Nanobody design against the Aethina tumida lectin ELEL-1

The target was L-rhamnose-binding lectin ELEL-1 isoform X1 from Aethina tumida, and the sequence used may represent one domain of it. Its site combined helical segments with neighbouring loops and strand, presenting hydrophobic side chains among charged ones.

Target sequence: MLYQIIVVFMLIHILAADDGKHSFIAQEMKICENQKNAILCPTNMIIKIVSAVYGKSGPDEICGSKANVQCFAAEALPIVFEICDGKNRCELEASNKIFGDPCEGIPKHLRVSYTCQFLWLDQRFKSDKENF

Starting nanobody: DVQLVESGGGLVHPGGSLRLSCAASGRTDSLKVMGWFRQAPGKDREFVAAILLITGRPYYADSVQGRFTISRDNDKNSVYLQMNSLKPEDTAVYYCAASDSLLGFLGGRVDPYWGRGTQVTVSS

A model of the two together, with the target as the first chain:
Amino acid sequence: MLYQIIVVFMLIHILAADDGKHSFIAQEMKICENQKNAILCPTNMIIKIVSAVYGKSGPDEICGSKANVQCFAAEALPIVFEICDGKNRCELEASNKIFGDPCEGIPKHLRVSYTCQFLWLDQRFKSDKENF
Amino acid sequence: DVQLVESGGGLVHPGGSLRLSCAASGRTDSLKVMGWFRQAPGKDREFVAAILLITGRPYYADSVQGRFTISRDNDKNSVYLQMNSLKPEDTAVYYCAASDSLLGFLGGRVDPYWGRGTQVTVSS
């Protein structure tokens, strides 16, 4: 029986989907356009990016935008993954400079979903890297 | 540690082109971004260009956008700066830099690994 305690920002009961890995509930961070924030995992844990979307979707007001549109930057996930994956802490800026502008004139935001995982689990998959 | 070696600087006429190279060696596996800064005499060092090493996404200072192109060759742990349509105000020492932080790199307030620099001079 797996009873796990998420030791990041909330007390939530979590079941990891992957056999042989420790996982926590995916956490979500929303960053309004032109703002910065940072993902921080507990000591000895690293960031695993689950999803990332930069843009605006749907009719709901988000970050002061009531625009009912469907737009997102195609490279948001690869960029956030490269910046953050495998790090204990990473800084993110929700800006057109970083991600490109998927819809001009529409106030946008970055929404990132991530988990924190123990460092030793990740080392099994990175031991063979010789270059960048 | 990481070592960065620049090459390709020189003297060129206005409107001309140069290609800078930077080879990285040592403990490069943690690097996320490489790129270029420059410093003209009497001025602060300024950001020129950066590239994310996995995705290849480039970033440019406004003053060089459209004239300079950054690229990478991951097999050689190298990045390149193709500089076209050069102007006298591009005259500077160009420094290769590498970091694990994109935002620190783009903000110009970062503690990256630095190369020794290569002189670029644009004059008649």
């Amino acid at each position: 029986m797996l009873y796990q305690i998420i030791v990041v920002f909330m007390l939530i009961h979590i079941l990891a989907a992957d056999d042989g890995k420790h996982s926590f509930i995916a956490q979500e961070m929303k960053i309004c356009e032109n703002q910065k924030n940072a993902i921080l995992c507990p000591t000895n844990m690293i960031i695993k990016i689950v999803s990332a979307v930069y843009g605006k979707s749907g009719p709901d007001e988000i970050c002061g935008s009531k625009a009912n549109v469907q737009c997102f930057a195609a490279e948001a996930l690869p960029i956030v993954f490269e910046i953050c994956d495998g790090k204990n802490r990473c800084e993110l800026e929700a800006s057109n400079k970083i991600f490109g502008d998927p819809c001009e004139g529409i106030p946008k935001h970055l929404r990132v979903s991530y988990t924190c995982q123990f460092l030793w689990l990740d080392q099994r998959f990175k031991s063979d890297k010789e270059n960048f | 540690d990481v070592q960065l070696v620049e090459s390709g600087g020189g003297l060129v006429h206005p409107g001309g082109s140069l290609r800078l190279s930077c080879a990285a060696s040592g403990r490069t596996d943690s690097l996320k971004v490489m790129g270029w800064f420059r410093q003209a005499p009497g001025k602060d060092r300024e950001f020129v260009a950066a590239i994310l090493l996995i995705t290849g996404r480039p970033y440019y200072a406004d003053s060089v956008q459209g004239r300079f192109t950054i690229s990478r060759d991951n097999d050689k742990n190298s990045v390149y700066l193709q500089m076209n349509s050069l102007k006298p105000e591009d005259t500077a020492v160009y420094y290769c830099a590498a970091s694990d932080s994109l935002l620190g790199f783009l903000g110009g307030r970062v503690d990256p690994y630095w190369g020794r620099g290569t002189q670029v001079t644009v004059s008649s």

All structures and outcomes described here came from model predictions, and none was measured experimentally. Residues are numbered sequentially along each chain, without an antibody numbering scheme.

In the starting model, the binder's CDR2 loop gathered around target Glu82 and reached Glu75, Pro78, Ile79 and Ile98. CDR3 met target Ile83, Lys87, Glu91 to Glu93 and Ile98, while several binder residues rested against the target's terminal Phe132. Each mutant was made from, and compared with, the best design at that point, called the parent sequence.

1. Tryptophan in place of Tyr59 in CDR2 ranked far lower than the parent sequence. The tyrosine had packed against target Ile98 and hydrogen-bonded to its backbone, whereas the mutant could not be placed with confidence. Tryptophan is aromatic too, but its larger ring has no hydroxyl and probably could not reproduce both interactions.

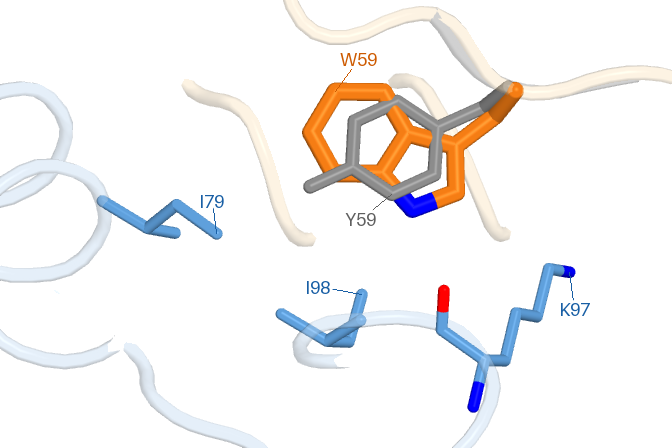
Tryptophan (orange) in place of Tyr59 (gray), overlaid on the parent pose, with target Ile79, Lys97 and Ile98 in blue. Only one of the repeated predictions is pictured each time, with dashes for its possible hydrogen bonds; the text goes by what most predictions agree on, which may be fewer bonds.

2. Valine in place of Thr28 in CDR1, together with leucine in place of Tyr59, had a strongly negative predicted effect. Thr28 had only grazed target Phe132, and no reliable binding geometry emerged for the mutant. Losing the tyrosine's hydrogen bond to target Ile98 seemed the likelier cause, although the edits were not tested separately.

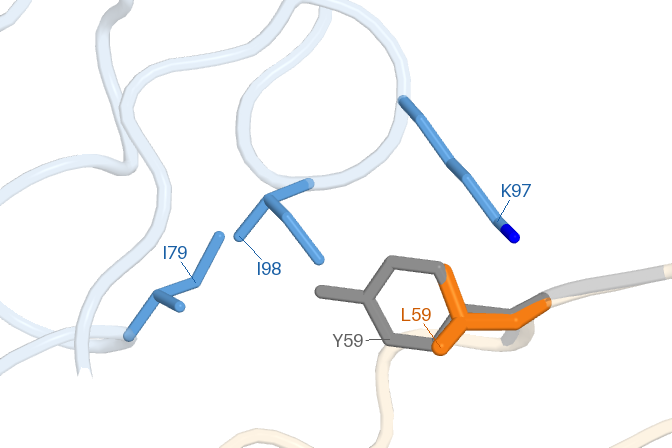
Leucine in place of Tyr59, overlaid on the parent pose beside target Ile79, Lys97 and Ile98.

3. With serine in place of Ile54 in CDR2, the mutant was far inferior by the score. Isoleucine had lain against target Glu82 while its backbone hydrogen-bonded to the same residue. The mutant's placement was uncertain, but a short polar side chain plausibly offered too little packing surface.

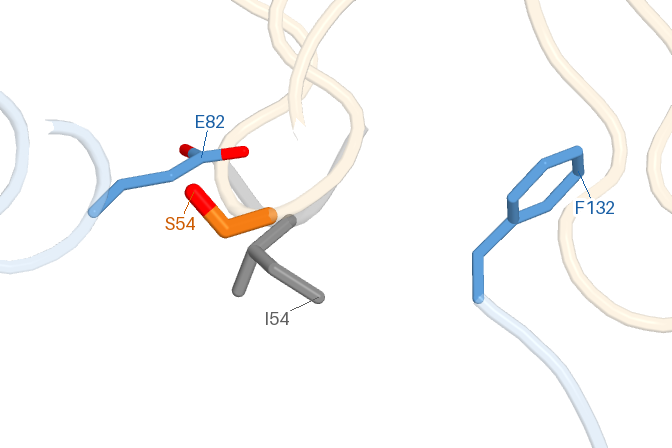
Serine in place of Ile54, superimposed on the parent pose with target Glu82 and Phe132.

4. Glycine in place of Ile54 was predicted to destabilize the complex greatly. The backbone hydrogen bond to target Glu82 survived, but both this position and neighbouring binder Thr55 stopped packing against the glutamate. This suggested that the bond alone was insufficient, and glycine's flexibility may also have loosened the loop.

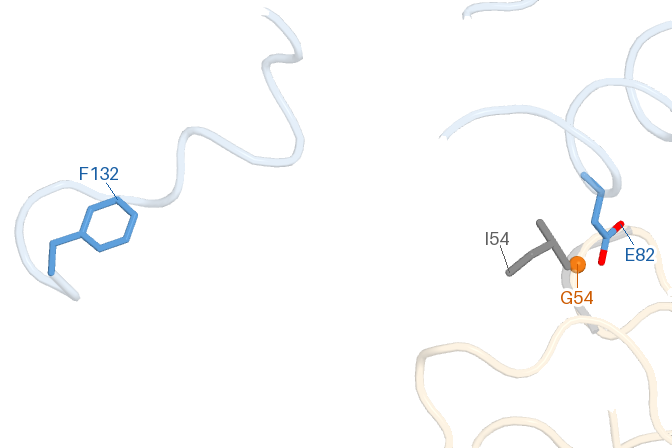
Glycine in place of Ile54, with target Glu82 and Phe132.

5. The mutant carrying aspartate in place of Tyr59 ranked much lower. The model found no dependable arrangement for it. Aspartate was probably too short to reach the backbone of target Ile98 as tyrosine had, and it brought a charge where a ring had covered a hydrophobic side chain.

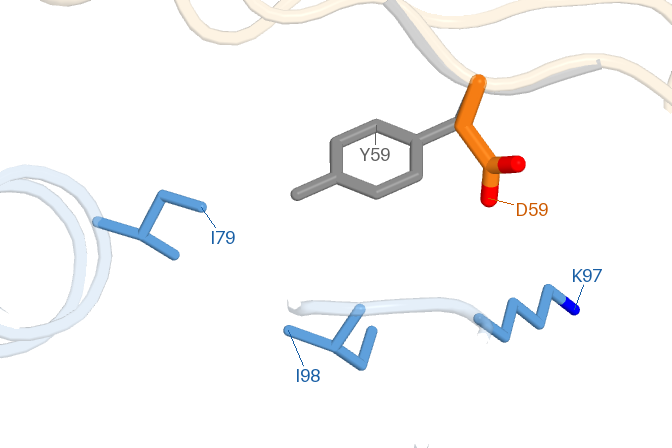
Aspartate in place of Tyr59, laid onto the parent pose near target Ile79, Lys97 and Ile98.

6. For glutamine in place of Tyr59, the predicted effect was large and negative. Glutamine can donate a hydrogen bond, yet the mutant had no trustworthy pose. Its flexible amide side chain presumably lacked the reach and flat surface that tyrosine had presented to target Ile98.

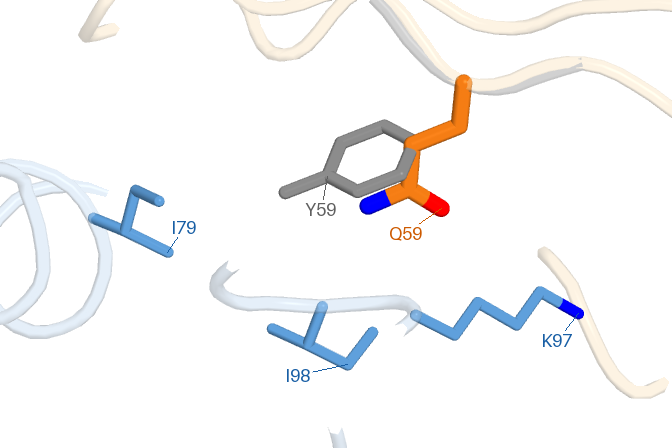
Glutamine in place of Tyr59, overlaid on the parent pose with target Ile79, Lys97 and Ile98.

7. Glutamate in place of Asp100 in CDR3 was greatly inferior by the score. Asp100 had hydrogen-bonded to target Lys87 through its own backbone, and the mutant could not be positioned reliably. Because the edit preserved both backbone and charge, that contact did not explain the loss.

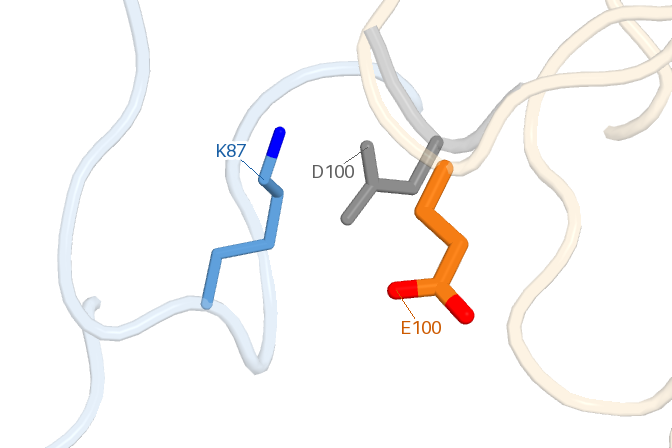
Glutamate in place of Asp100, superimposed on the parent pose beside target Lys87.

8. Tryptophan in place of Ile54 ranked far below the parent sequence. Isoleucine's packing and backbone bond at target Glu82 gave way to an uncertain placement. The broad, rigid indole may have been unable to fit where the loop approached the target's helix.

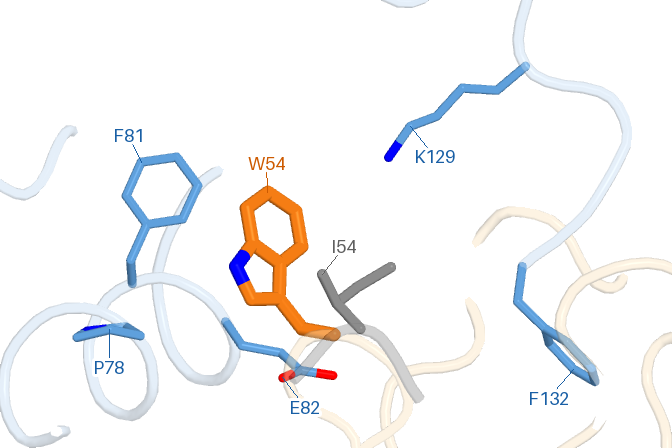
Tryptophan in place of Ile54, laid onto the parent pose among target Pro78, Phe81, Glu82, Lys129 and Phe132.

9. Arginine in place of Lys32 in CDR1 was predicted to stabilize the complex. Lysine had made only glancing contact with target Glu82, Asp85 and Lys87. Arginine hydrogen-bonded to the backbones of Glu82 and Asp85 and packed against Lys87. With the charge unchanged, the gain likely came from the guanidinium group, whose reach and spread of donors can bridge separate carbonyls. Arg32 became part of the parent sequence.

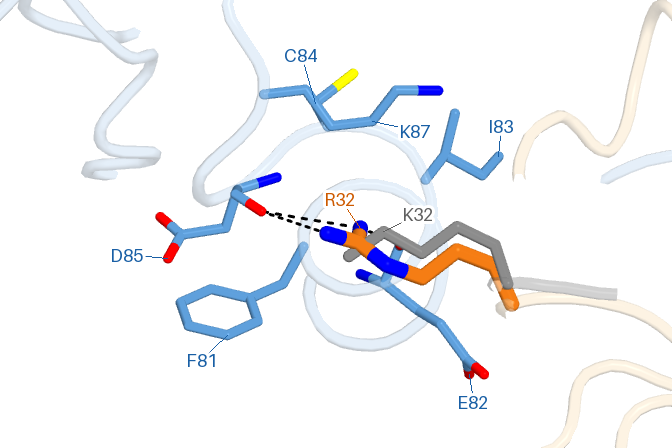
Arginine in place of Lys32, with target Phe81 through Asp85 and Lys87.

10. Methionine in place of Leu52 in CDR2 and tyrosine in place of Leu103 in CDR3 together ranked much lower. Leu52 had rested on target Ile79 and Glu82, and Leu103 on target Glu91, Leu92, Glu93 and Ile98. No convincing complex was modelled for the mutant. Either the more flexible methionine or the bulkier tyrosine could have spoiled a close fit.

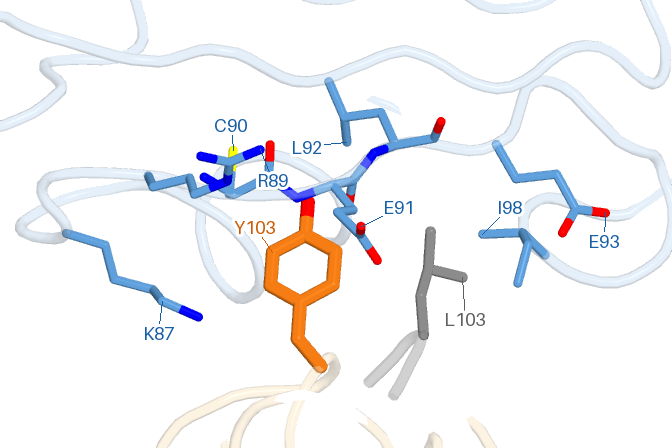
Tyrosine in place of Leu103, overlaid on the parent pose with target residues including Glu91, Leu92, Glu93 and Ile98.

11. Histidine in place of Tyr59 had a strongly negative predicted effect. The binder's position became uncertain, even though histidine offers both a ring and hydrogen bonding. Its shorter side chain probably could not span the distance to the backbone of target Ile98 while retaining the packing there.

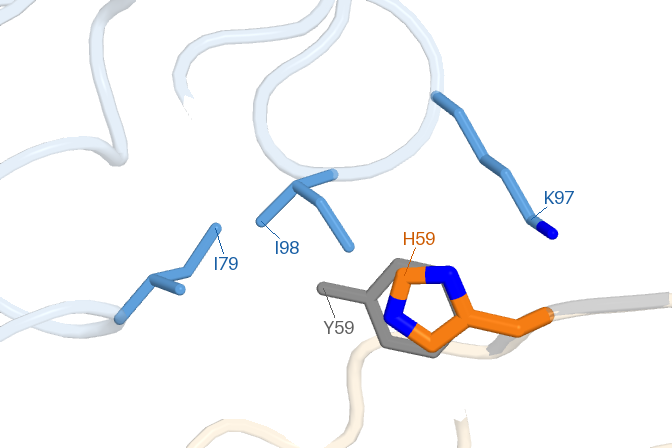
Histidine in place of Tyr59, superimposed on the parent pose near target Ile79, Lys97 and Ile98.

12. A mutant with phenylalanine in place of Leu52 and tryptophan in place of Leu53 was far inferior by the score. Leu52 had contacted target Ile79 and Glu82, while the Leu53 backbone had bonded to Glu82. The new pose was unreliable. Adjacent aromatics may have crowded this part of CDR2, but neither edit could be blamed individually.

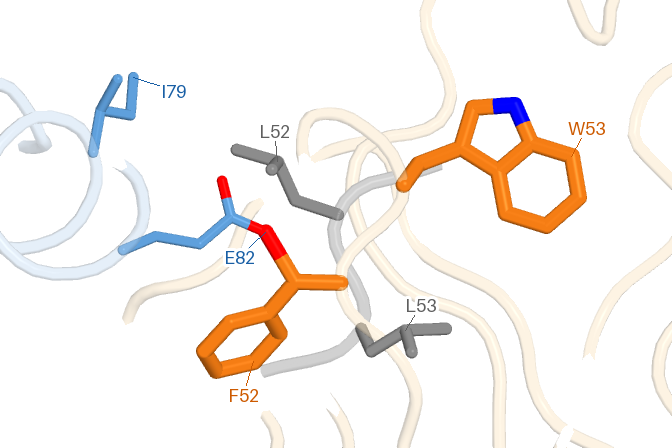
Phenylalanine in place of Leu52 and tryptophan in place of Leu53, with target Ile79 and Glu82.

13. Glycine in place of Leu102 in CDR3 was predicted to destabilize the complex severely. Leucine had made a hydrophobic contact with target Ile83, and the mutant found no well-defined placement. Removing the side chain presumably sacrificed that contact and made the loop more mobile.

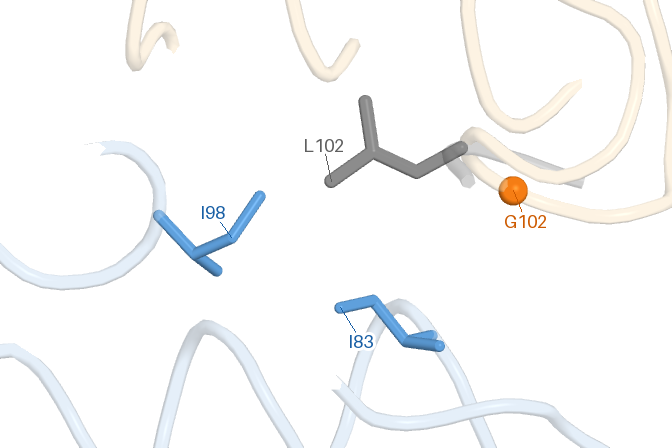
Glycine in place of Leu102, laid onto the parent pose beside target Ile83 and Ile98.

14. Asparagine in place of Ile54, combined with glutamate in place of Tyr59, ranked far lower. The original residues had packed against and hydrogen-bonded to target Glu82 and Ile98, respectively, and the mutant's contacts could not be assigned confidently. Both edits reduced nonpolar surface in CDR2, a plausible cost, though their shares remained unknown.

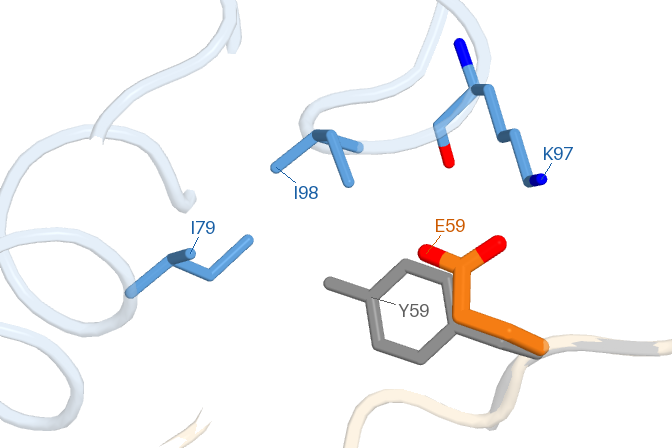
Glutamate in place of Tyr59, overlaid on the parent pose with target Ile79, Lys97 and Ile98.

15. Arginine in place of Ile54 was superior by the score. Like isoleucine, it packed against target Glu82 and bonded to it through the backbone, so the contacts did not explain the gain. Its long, flexible chain may have supplied packing that small residues lacked, without tryptophan's rigid bulk. Positive charge near the glutamate might also have helped, although no salt bridge was seen. Arg54 joined Arg32 in the parent sequence.

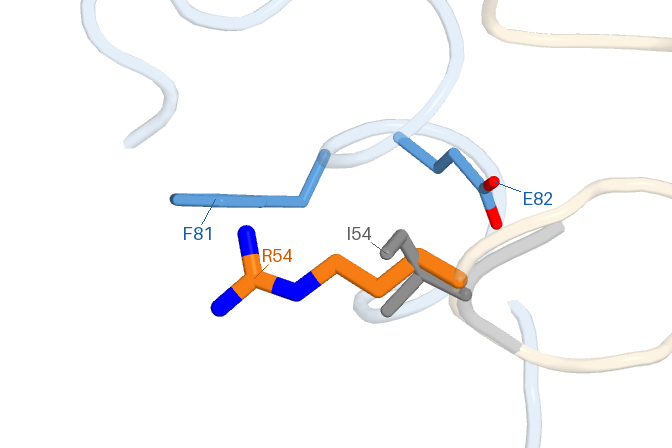
Arginine in place of Ile54, with target Phe81 and Glu82.

16. The predicted effect of phenylalanine in place of Arg57 in CDR2 was negative. Arginine had formed a salt bridge with target Glu75 and leaned on Ile79. Phenylalanine touched both but could not pair with the charge, which likely accounted for the decline. Binder Ala24, Thr28 and Met34 gained packing against target Phe132, without making up the difference.

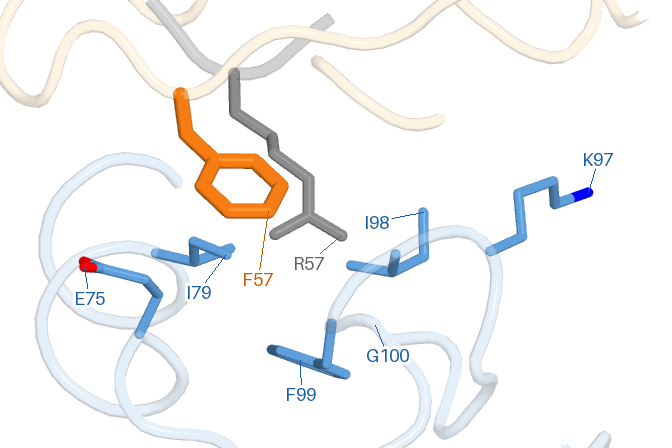
Phenylalanine in place of Arg57, with target Glu75, Ile79 and Lys97 through Gly100.

17. Valine in place of Thr55 in CDR2, along with glutamate in place of Gly107 in CDR3, ranked higher. Valine gave up threonine's side-chain hydrogen bond to target Glu82, kept the backbone bond and the packing against Pro78 and Glu82, and added contact with Ile79. Gly107 had made no lasting contact, whereas Glu107 formed a salt bridge with target Lys36, despite lying near the like-charged target Glu93. Binder Arg57 also gained a hydrogen bond to the backbone of target Ile98. The hydrophobic packing, the new charge pair or both could have contributed, and the edits were kept together.

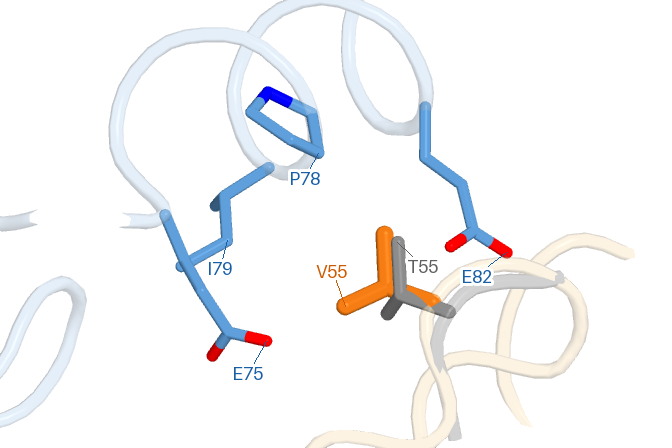
Valine in place of Thr55, with target Glu75, Pro78, Ile79 and Glu82.

The best design overall was mutant 17, carrying Arg32, Arg54, Val55 and Glu107. It ranked far higher than the starting nanobody, and its interface was predicted with confidence.

Final sequence: DVQLVESGGGLVHPGGSLRLSCAASGRTDSLRVMGWFRQAPGKDREFVAAILLRVGRPYYADSVQGRFTISRDNDKNSVYLQMNSLKPEDTAVYYCAASDSLLGFLEGRVDPYWGRGTQVTVSS

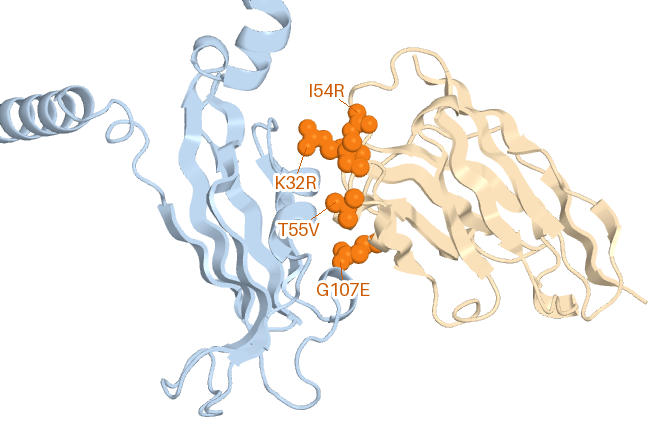
The whole final complex, with the target pale blue, the binder pale orange and side chains that differ from the start as orange spheres.

The predictions favored a binder that wrapped CDR2 around target Glu82, with backbone hydrogen bonds from positions 53 to 55 and packing from Leu52, Arg54 and Val55. Position 54 appeared to need a substantial but not bulky aromatic-free side chain, with arginine preferred over isoleucine. Arginine was also favored at binder position 32, where it reached the target backbone, and at 57, where it paired with target Glu75. Tyr59 outranked every replacement tried, probably because it combined ring packing with a well-placed hydroxyl at target Ile98.

In CDR3, the favored design retained Asp100 beside target Lys87, Leu102 against Ile83, and Leu103 along the target strand from Glu91 to Glu93. Binder Glu107 and Arg109 paired with target Lys36 and Glu91, respectively, although Glu107 and Val55 were supported only as a pair. The predictions argued against replacing Tyr59, putting glycine, serine or tryptophan at 54, exchanging Arg57 for phenylalanine, lengthening Asp100 or removing the Leu102 side chain. They also disfavored the replacements tried at Leu52, Leu53 and Leu103, mostly aromatic, though that evidence came only from combined edits.